Substitutions in a minibinder against an ArsR family regulator

The target is an ArsR family DNA-binding transcriptional regulator from Hyphomicrobiales.

Target sequence: MAEDSSIEALADQADEVARLLKLLGNGNRLRILCQLTDGADKSVNCLADRLHISQSALSQHLAKMREDGLIAGRRDAQTIYYSISDGNAELLLSVLKDLYCSNDSTGEAQAKAE

Starting binder sequence: SETRRRFLRWRRRWRPSRAQRRVTRRIFEAAVAAAAEEAAEVGGAAGALLAEDSARILRGLLDILLFLFFRRHQ

A model of the two together, with the target as the first chain:
């Protein structure tokens, strides 16, 4: 009974989960999202400089992610700034950053804290 | 972090049913197939290594998505 309810909920979300997974399973898109996880909006020029990819390629990735509701654009004069706008995506990326960005861990402090 | 500790505990304890495994396997394989198309453009041994790296990344992402999904339905 409880298992049936759980599988029905998962099946209902399967297409959305697959779409999100396909979006995130791209190395450049992951790098873009990692740049946005610090909470600061970032412009196309800033992202292109940091990731060393063309603005054309970057814009295509941003457009795809915005269309799917993963990021939002905010216009300020002639510049568009992007940020993560999906709460589930933000939480997912926070967990991902904790798991794969262990160089942010304070290994010296943890070793001292014994 | 607290979230990392809760995720790892959940992953270790979670025992999906046969039906849940079937659905999650379908999701995972569709994502891997999309990544494999990109790797095929690279070709050769380099393409095979890219496909393996993508599968590892996608498995990790899927586990996190399932953790978040089932946490909300608790």
């Amino acid at each position: 009974m409880a298992e049936d309810s759980s599988i029905e909920a998962l099946a209902d979300q399967a297409d959305e989960v697959a779409r999100l997974l396909k979006l995130l399973g791209n190395g450049n898109r992951l790098r873009i999202l990692c740049q946005l996880t610090d909470g600061a909006d970032k412009s196309v020029n800033c992202l292109a400089d940091r990731l060393h990819i063309s603005q054309s390629a970057l814009s295509q990735h941003l457009a795809k992610m915005r269309e799917d509701g993963l990021i939002a654009g905010r216009r300020d004069a002639q510049t568009i700034y992007y940020s993560i706008s999906d709460g589930n995506a933000e939480l997912l990326l926070s967990v991902l950053k904790d798991l794969y960005c262990s160089n942010d861990s304070t290994g010296e402090a943890q070793a001292k804290a014994e | 972090s607290e979230t990392r500790r809760r995720f790892l505990r959940w992953r270790r304890r979670w025992r999906p049913s046969r039906a849940q495994r079937r659905v999650t396997r379908r999701i995972f394989e569709a994502a891997v197939a999309a990544a494999a198309e990109e790797a095929a453009e690279v070709g050769g041994a380099a393409g095979a290594l890219l496909a393996e790296d993508s599968a590892r990344i996608l498995r990790g992402l899927l586990d996190i998505l399932l953790f978040l999904f089932f946490r909300r339905h608790q």

All structures and effects on binding described here are computed by a model rather than measured.

The first trial makes I64R/L66R in the binder's third helix. I64 packs against target L92, V95, L96 and L99, while L66 only grazes target L10. Carrying both substitutions, the design is predicted to be a weaker binder than the start, which remains the running best. The variant cannot be placed reliably on the target. A charge facing the hydrophobic patch around position 64 is a likely cause, though the two substitutions are not separated here.

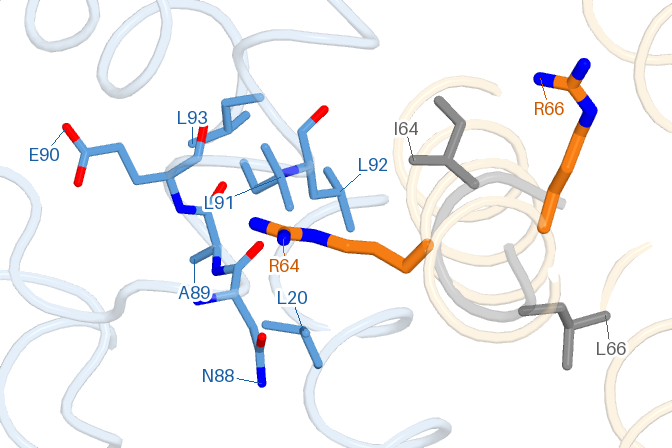
I64R/L66R laid onto the earlier design's pose near target L20, L91 and L92, with old side chains gray, new ones orange and target residues blue. In every panel, a dashed line is a polar contact in that particular model; the text follows the consensus of the predictions, so the two can differ.

F69L changes a third-helix residue that rests on target A9, L10 and Q13. With leucine in place, the binder is expected to bind about as well, and the start is kept. L69 retains only target L10; binder F70 picks up target S6, and binder Q20 loses its hydrogen bond to that serine. A smaller hydrophobic side chain apparently suffices here.

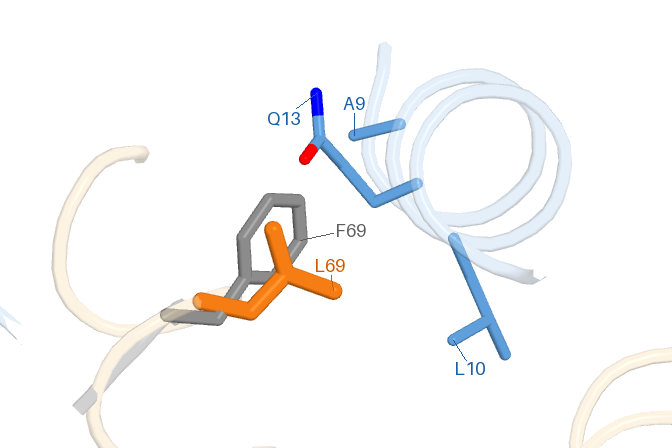
F69L beside target A9, L10 and Q13.

R4K/I64V alters first-helix R4, which lies against target D98, and I64 on the hydrophobic patch. The pair would seem to leave predicted affinity about where it was, and is not adopted. K4 touches target D98 and L99. V64 keeps target L92 and V95 but gives up L96 and L99, and binder L61 loses target L21. Both substitutions preserve the chemical character of their positions, which may explain the tolerance.

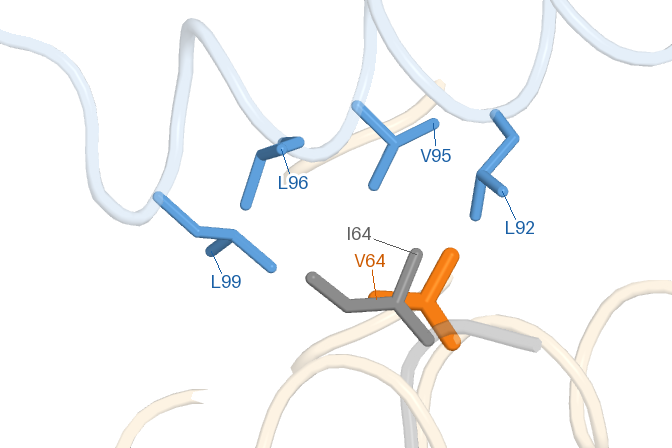
I64V beside target L92, V95, L96 and L99.

A34G removes a second-helix methyl group that meets target K22. The variant is predicted to be about as able to bind as the running best, and alanine stays. G34 hardly reaches K22. Elsewhere, small gains such as binder V23 on target A11 accompany small losses such as binder F7 on target V95. The methyl group seems to contribute little.

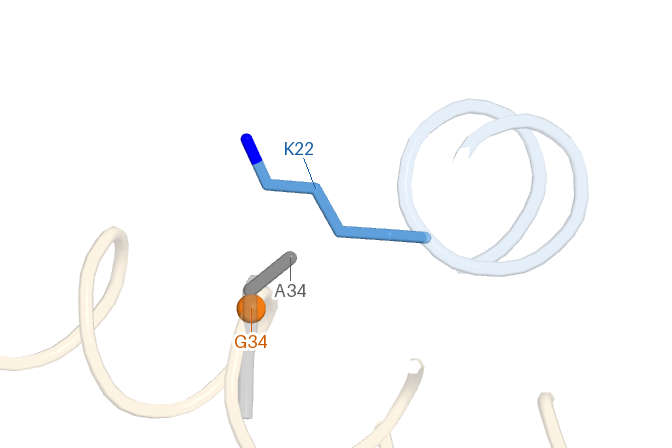
A34G near target K22, with the old binder laid onto the new pose.

A19V/A31I enlarges two second-helix alanines, which touch target I7 and L21 respectively. With this pair, the modelled interaction is undermined, and the start is retained. No dependable bound arrangement emerges, so contacts cannot explain the loss or assign it to either substitution.

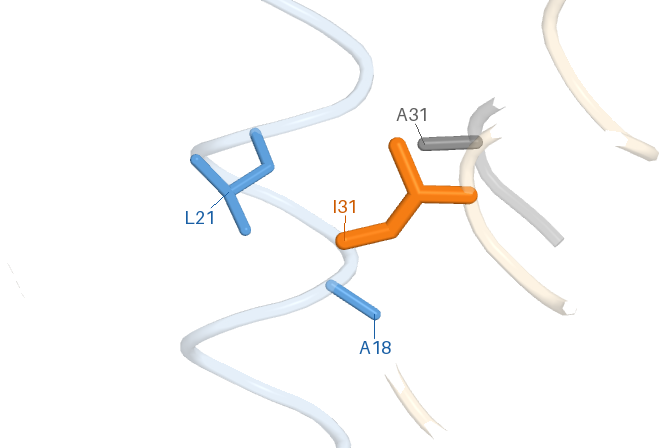
A31I beside target A18 and L21.

I64K replaces only the isoleucine lying against target L92, V95, L96 and L99. After this substitution, the binder is predicted to hold the target more loosely, and I64 is kept. The variant's placement is uncertain, but the loss can be traced to this one position. Since valine was tolerated and both charged variants fared worse, the patch probably needs a nonpolar partner: burying a charge strips away its water with little in return.

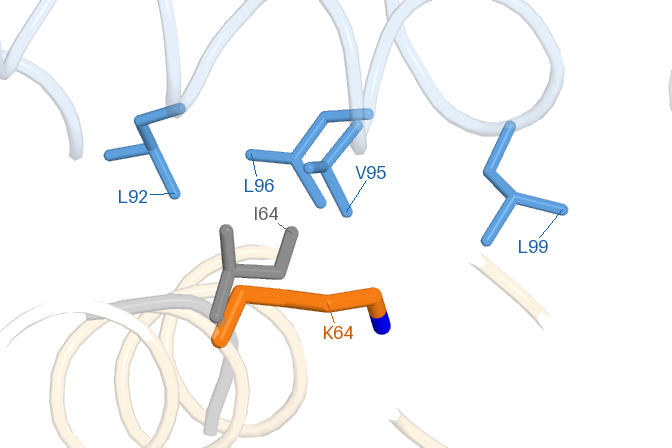
I64K beside target L92, V95, L96 and L99.

R25L changes a second-helix arginine that has no persistent contact with the target. Carrying R25L, the binder is predicted to be much the same as the running best, which stands. Leucine also stays clear of the target, suggesting that this position lies outside the interface.

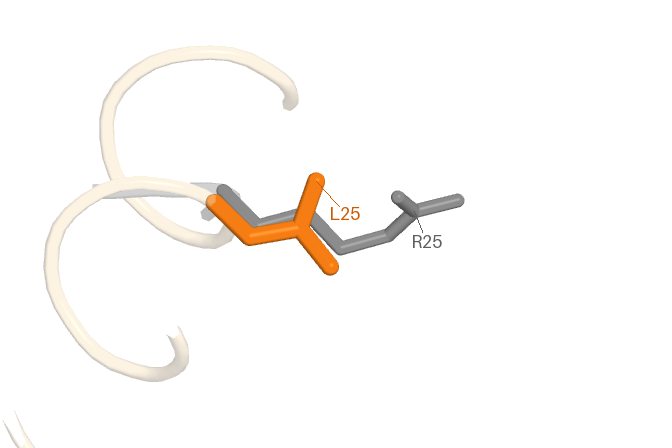
R25L, with no target residue close enough to be drawn.

D53E lengthens a third-helix aspartate that makes no lasting target contact. With D53E in place, the binder is expected to bind far better, and it becomes the running best. E53 forms a salt bridge with target R31, and the binder shifts on the target. Binder Q20 gains target L10, binder L65 gains target V17, and binder F69 trades target A9 and L10 for E16. The extra methylene plausibly brings the carboxylate within reach of the arginine, although the repositioning may matter as well.

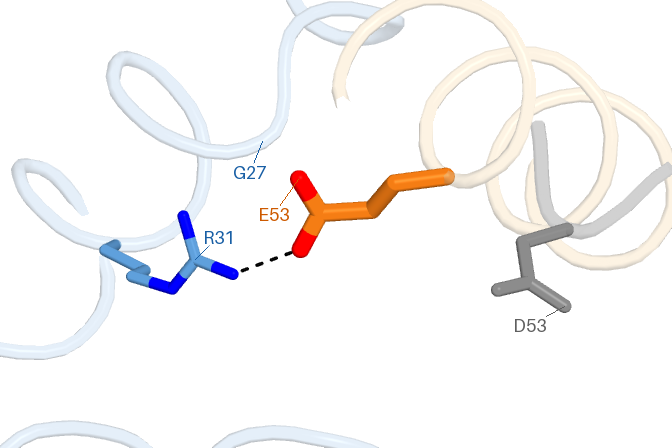
D53E beside target G27 and R31.

L65Y replaces a third-helix leucine seated among target V17, L20, L21 and L92. It would seem that L65Y leaves predicted affinity higher, and it is carried forward with D53E. Y65 keeps target V17 and L92 as the binder shifts again. Binder V23, I27 and F69 gain target A11, L10 and S6 respectively, while the losses include the E53 salt bridge and the contact of binder A31 with target L21. The larger ring may favor a different seating, one that does not depend on that bridge.

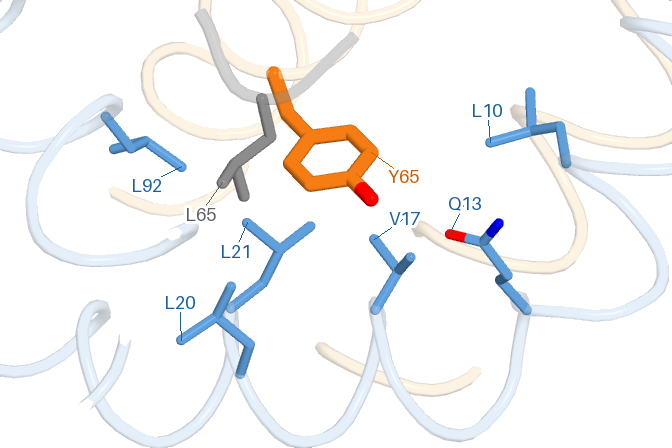
L65Y among target V17, L20, L21 and L92.

A31I is now tried alone, at a second-helix alanine that in this seating touches target A18. The variant is predicted to be about as able to bind as the running best, and is not kept. I31 reaches target A18, L21 and K22, but binder I27 loses target V17 and A18, so the changes may cancel. Because the background has changed, this does not prove that A19V caused the earlier loss.

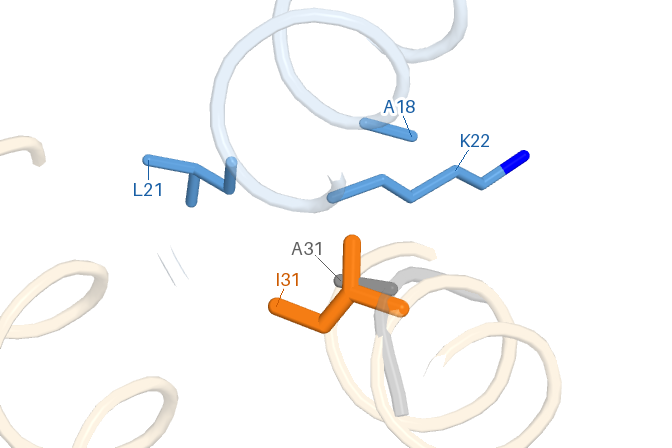
A31I beside target A18, L21 and K22.

R26M/F69T alters second-helix R26, which brushes target A11 and A14, and F69, which now lies on target S6, A9 and L10. Owing to this pair, the modelled interaction is severely undermined, and the running best stands. Neither new residue keeps a stable target contact, and the return of the bridge from binder E53 to target R31 does not compensate. Small, polar threonine may fail to supply the packing that phenylalanine or leucine offers, but losing R26 could also contribute.

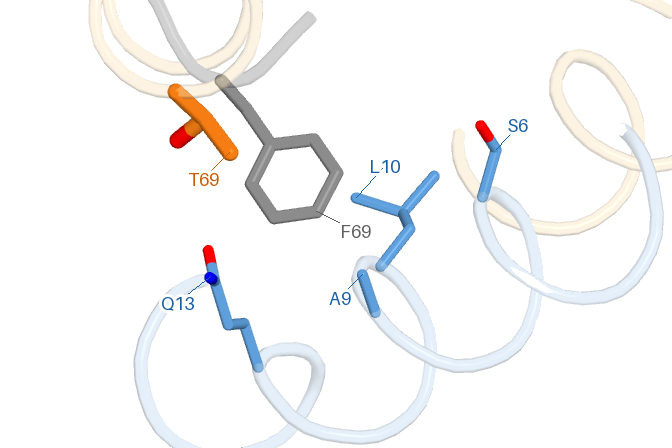
F69T near target S6, A9, L10 and Q13.

E38K/S54L changes two polar residues. Second-helix E38 lies against target K22 and forms a salt bridge with target R29, while third-helix S54 hydrogen bonds to the backbone of target G25. After these substitutions, the binder is predicted to hold on far more loosely, and both are set aside. No trustworthy model of the complex results. Lysine would face like charges and a leucine side chain cannot form the hydrogen bond, so either or both could be responsible.

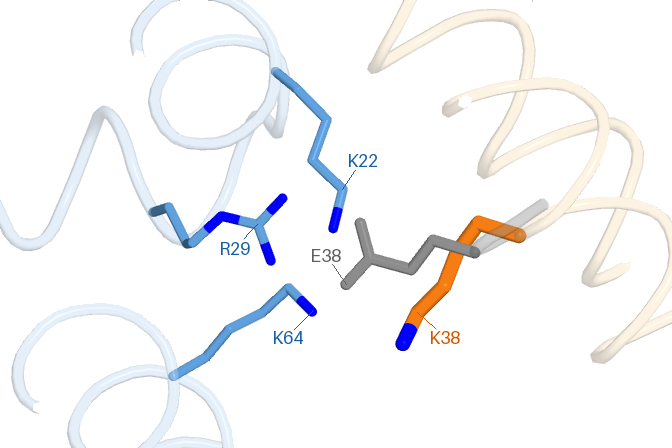
E38K laid onto the earlier design's pose near target K22, R29 and K64.

F70Q replaces a phenylalanine late in the third helix that leans on target L10. Carrying F70Q, the design is predicted to be a weaker binder than the running best, so F70 stays. Glutamine finds no regular partner on the target, and the likely cost is the loss of nonpolar cover over L10.

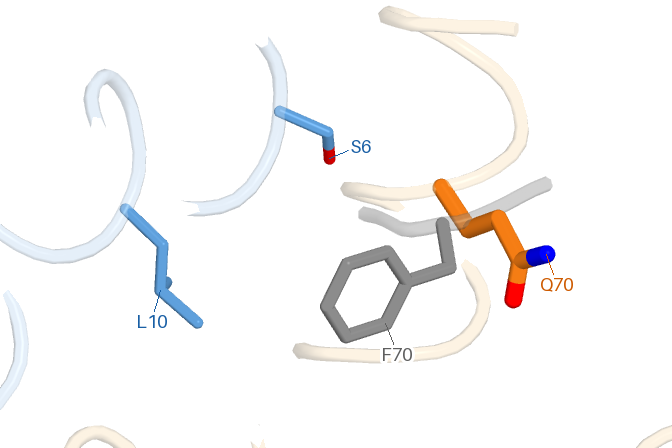
F70Q near target S6 and L10.

L8M changes a first-helix leucine in contact with target L99. With methionine in place, the binder is expected to bind about the same, and leucine is retained. M8 only skims L99, which suggests that this contact carries little weight.

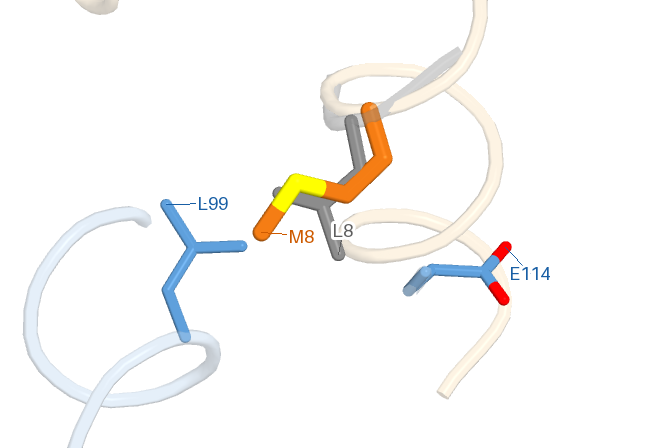
L8M near target L99 and E114.

L66K puts a charge at the third-helix position that grazes target L10. It would seem to leave computed affinity about where it was, and is not adopted. K66 has no settled contact, while binder I57 gains target N26, binder Y65 gains target L10, and binder F69 loses target A9. Position 66 is probably exposed enough to keep a charge hydrated, consistent with I64R being the main liability in the first trial.

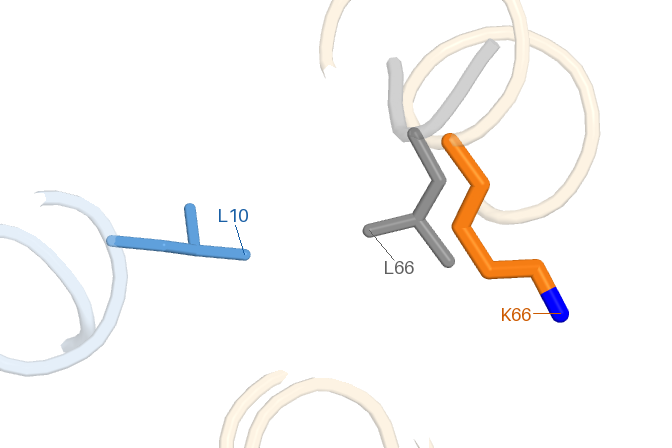
L66K near target L10.

L58I/F69Y alters two third-helix residues: L58 touches target L21 and G25, and F69 touches target S6, A9 and L10. The variant is predicted to be better able to bind, and becomes the running best. I58 keeps only target L21. Y69 packs against target S6 and L10 and hydrogen bonds to their backbone. Adding a hydroxyl while keeping the ring is a plausible source of the gain, but neither substitution is tested alone.

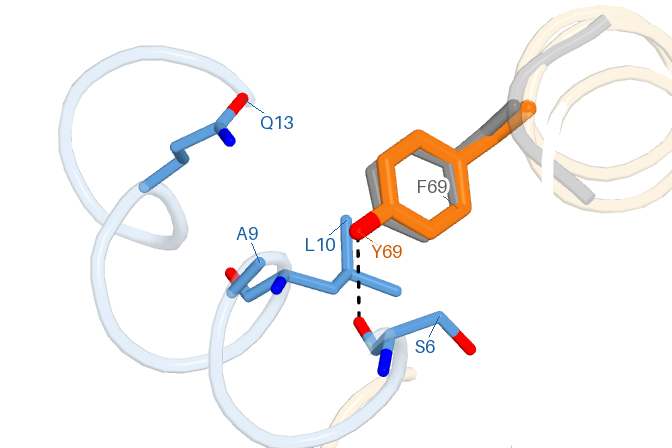
F69Y beside target S6, A9, L10 and Q13.

A34D/S54H changes the binder alanine that meets target K22 and the serine that bonds to the backbone of target G25. With this pair, the predicted interaction is undermined, and the running best stands. D34 still lies against K22 without forming a salt bridge, while H54 loses the hydrogen bond and merely brushes target G25 and N26. Both variants with a bulkier residue at 54 fare worse, hinting that a small hydrogen bond donor fits best, though each includes a second substitution.

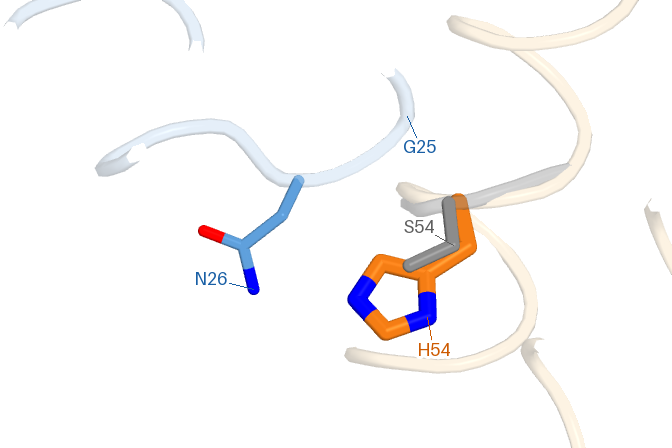
S54H near target G25 and N26.

The best design overall carries D53E/L58I/L65Y/F69Y. It is predicted to bind far better than the start, and its interface is modelled with confidence.

Final binder sequence: SETRRRFLRWRRRWRPSRAQRRVTRRIFEAAVAAAAEEAAEVGGAAGALLAEESARIIRGLLDIYLFLYFRRHQ

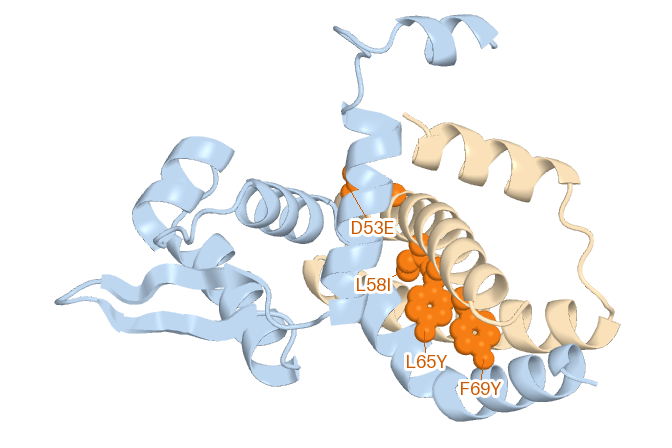
The whole final complex, with the target pale blue, the binder pale orange and the side chains of D53E/L58I/L65Y/F69Y as orange spheres.

The predictions favor a binder that lays a broad hydrophobic face across the target's helices. Binder L61, I64 and L68 cover the patch around target L92, with position 64 needing a nonpolar side chain. Binder I58 and L62 meet target L21, and binder V23 and I27 follow the helix from target I7 to A18. Tyrosine is preferred to leucine at binder position 65, and phenylalanine to glutamine at 70. Position 69 appears to suit a sizeable side chain that reaches target L10, with tyrosine, alongside I58, faring best.

Around this face, the predictions favor glutamate at binder position 38, opposite target K22, R29 and K64, and serine at 54, against the backbone of target G25. Binder R26 pairs with target D15 in the final model. Support for all three comes from contacts and paired substitutions only. Glutamate at 53 brings a large predicted gain over aspartate, even though its salt bridge is absent from the final model. Binder positions 8, 25 and 66 tolerate the single substitutions tried. The changes to avoid are a positive charge at 64 and a loss of nonpolar packing at 70, and, less certainly, a small polar residue at 69, charge reversal at 38 and bulk at 54.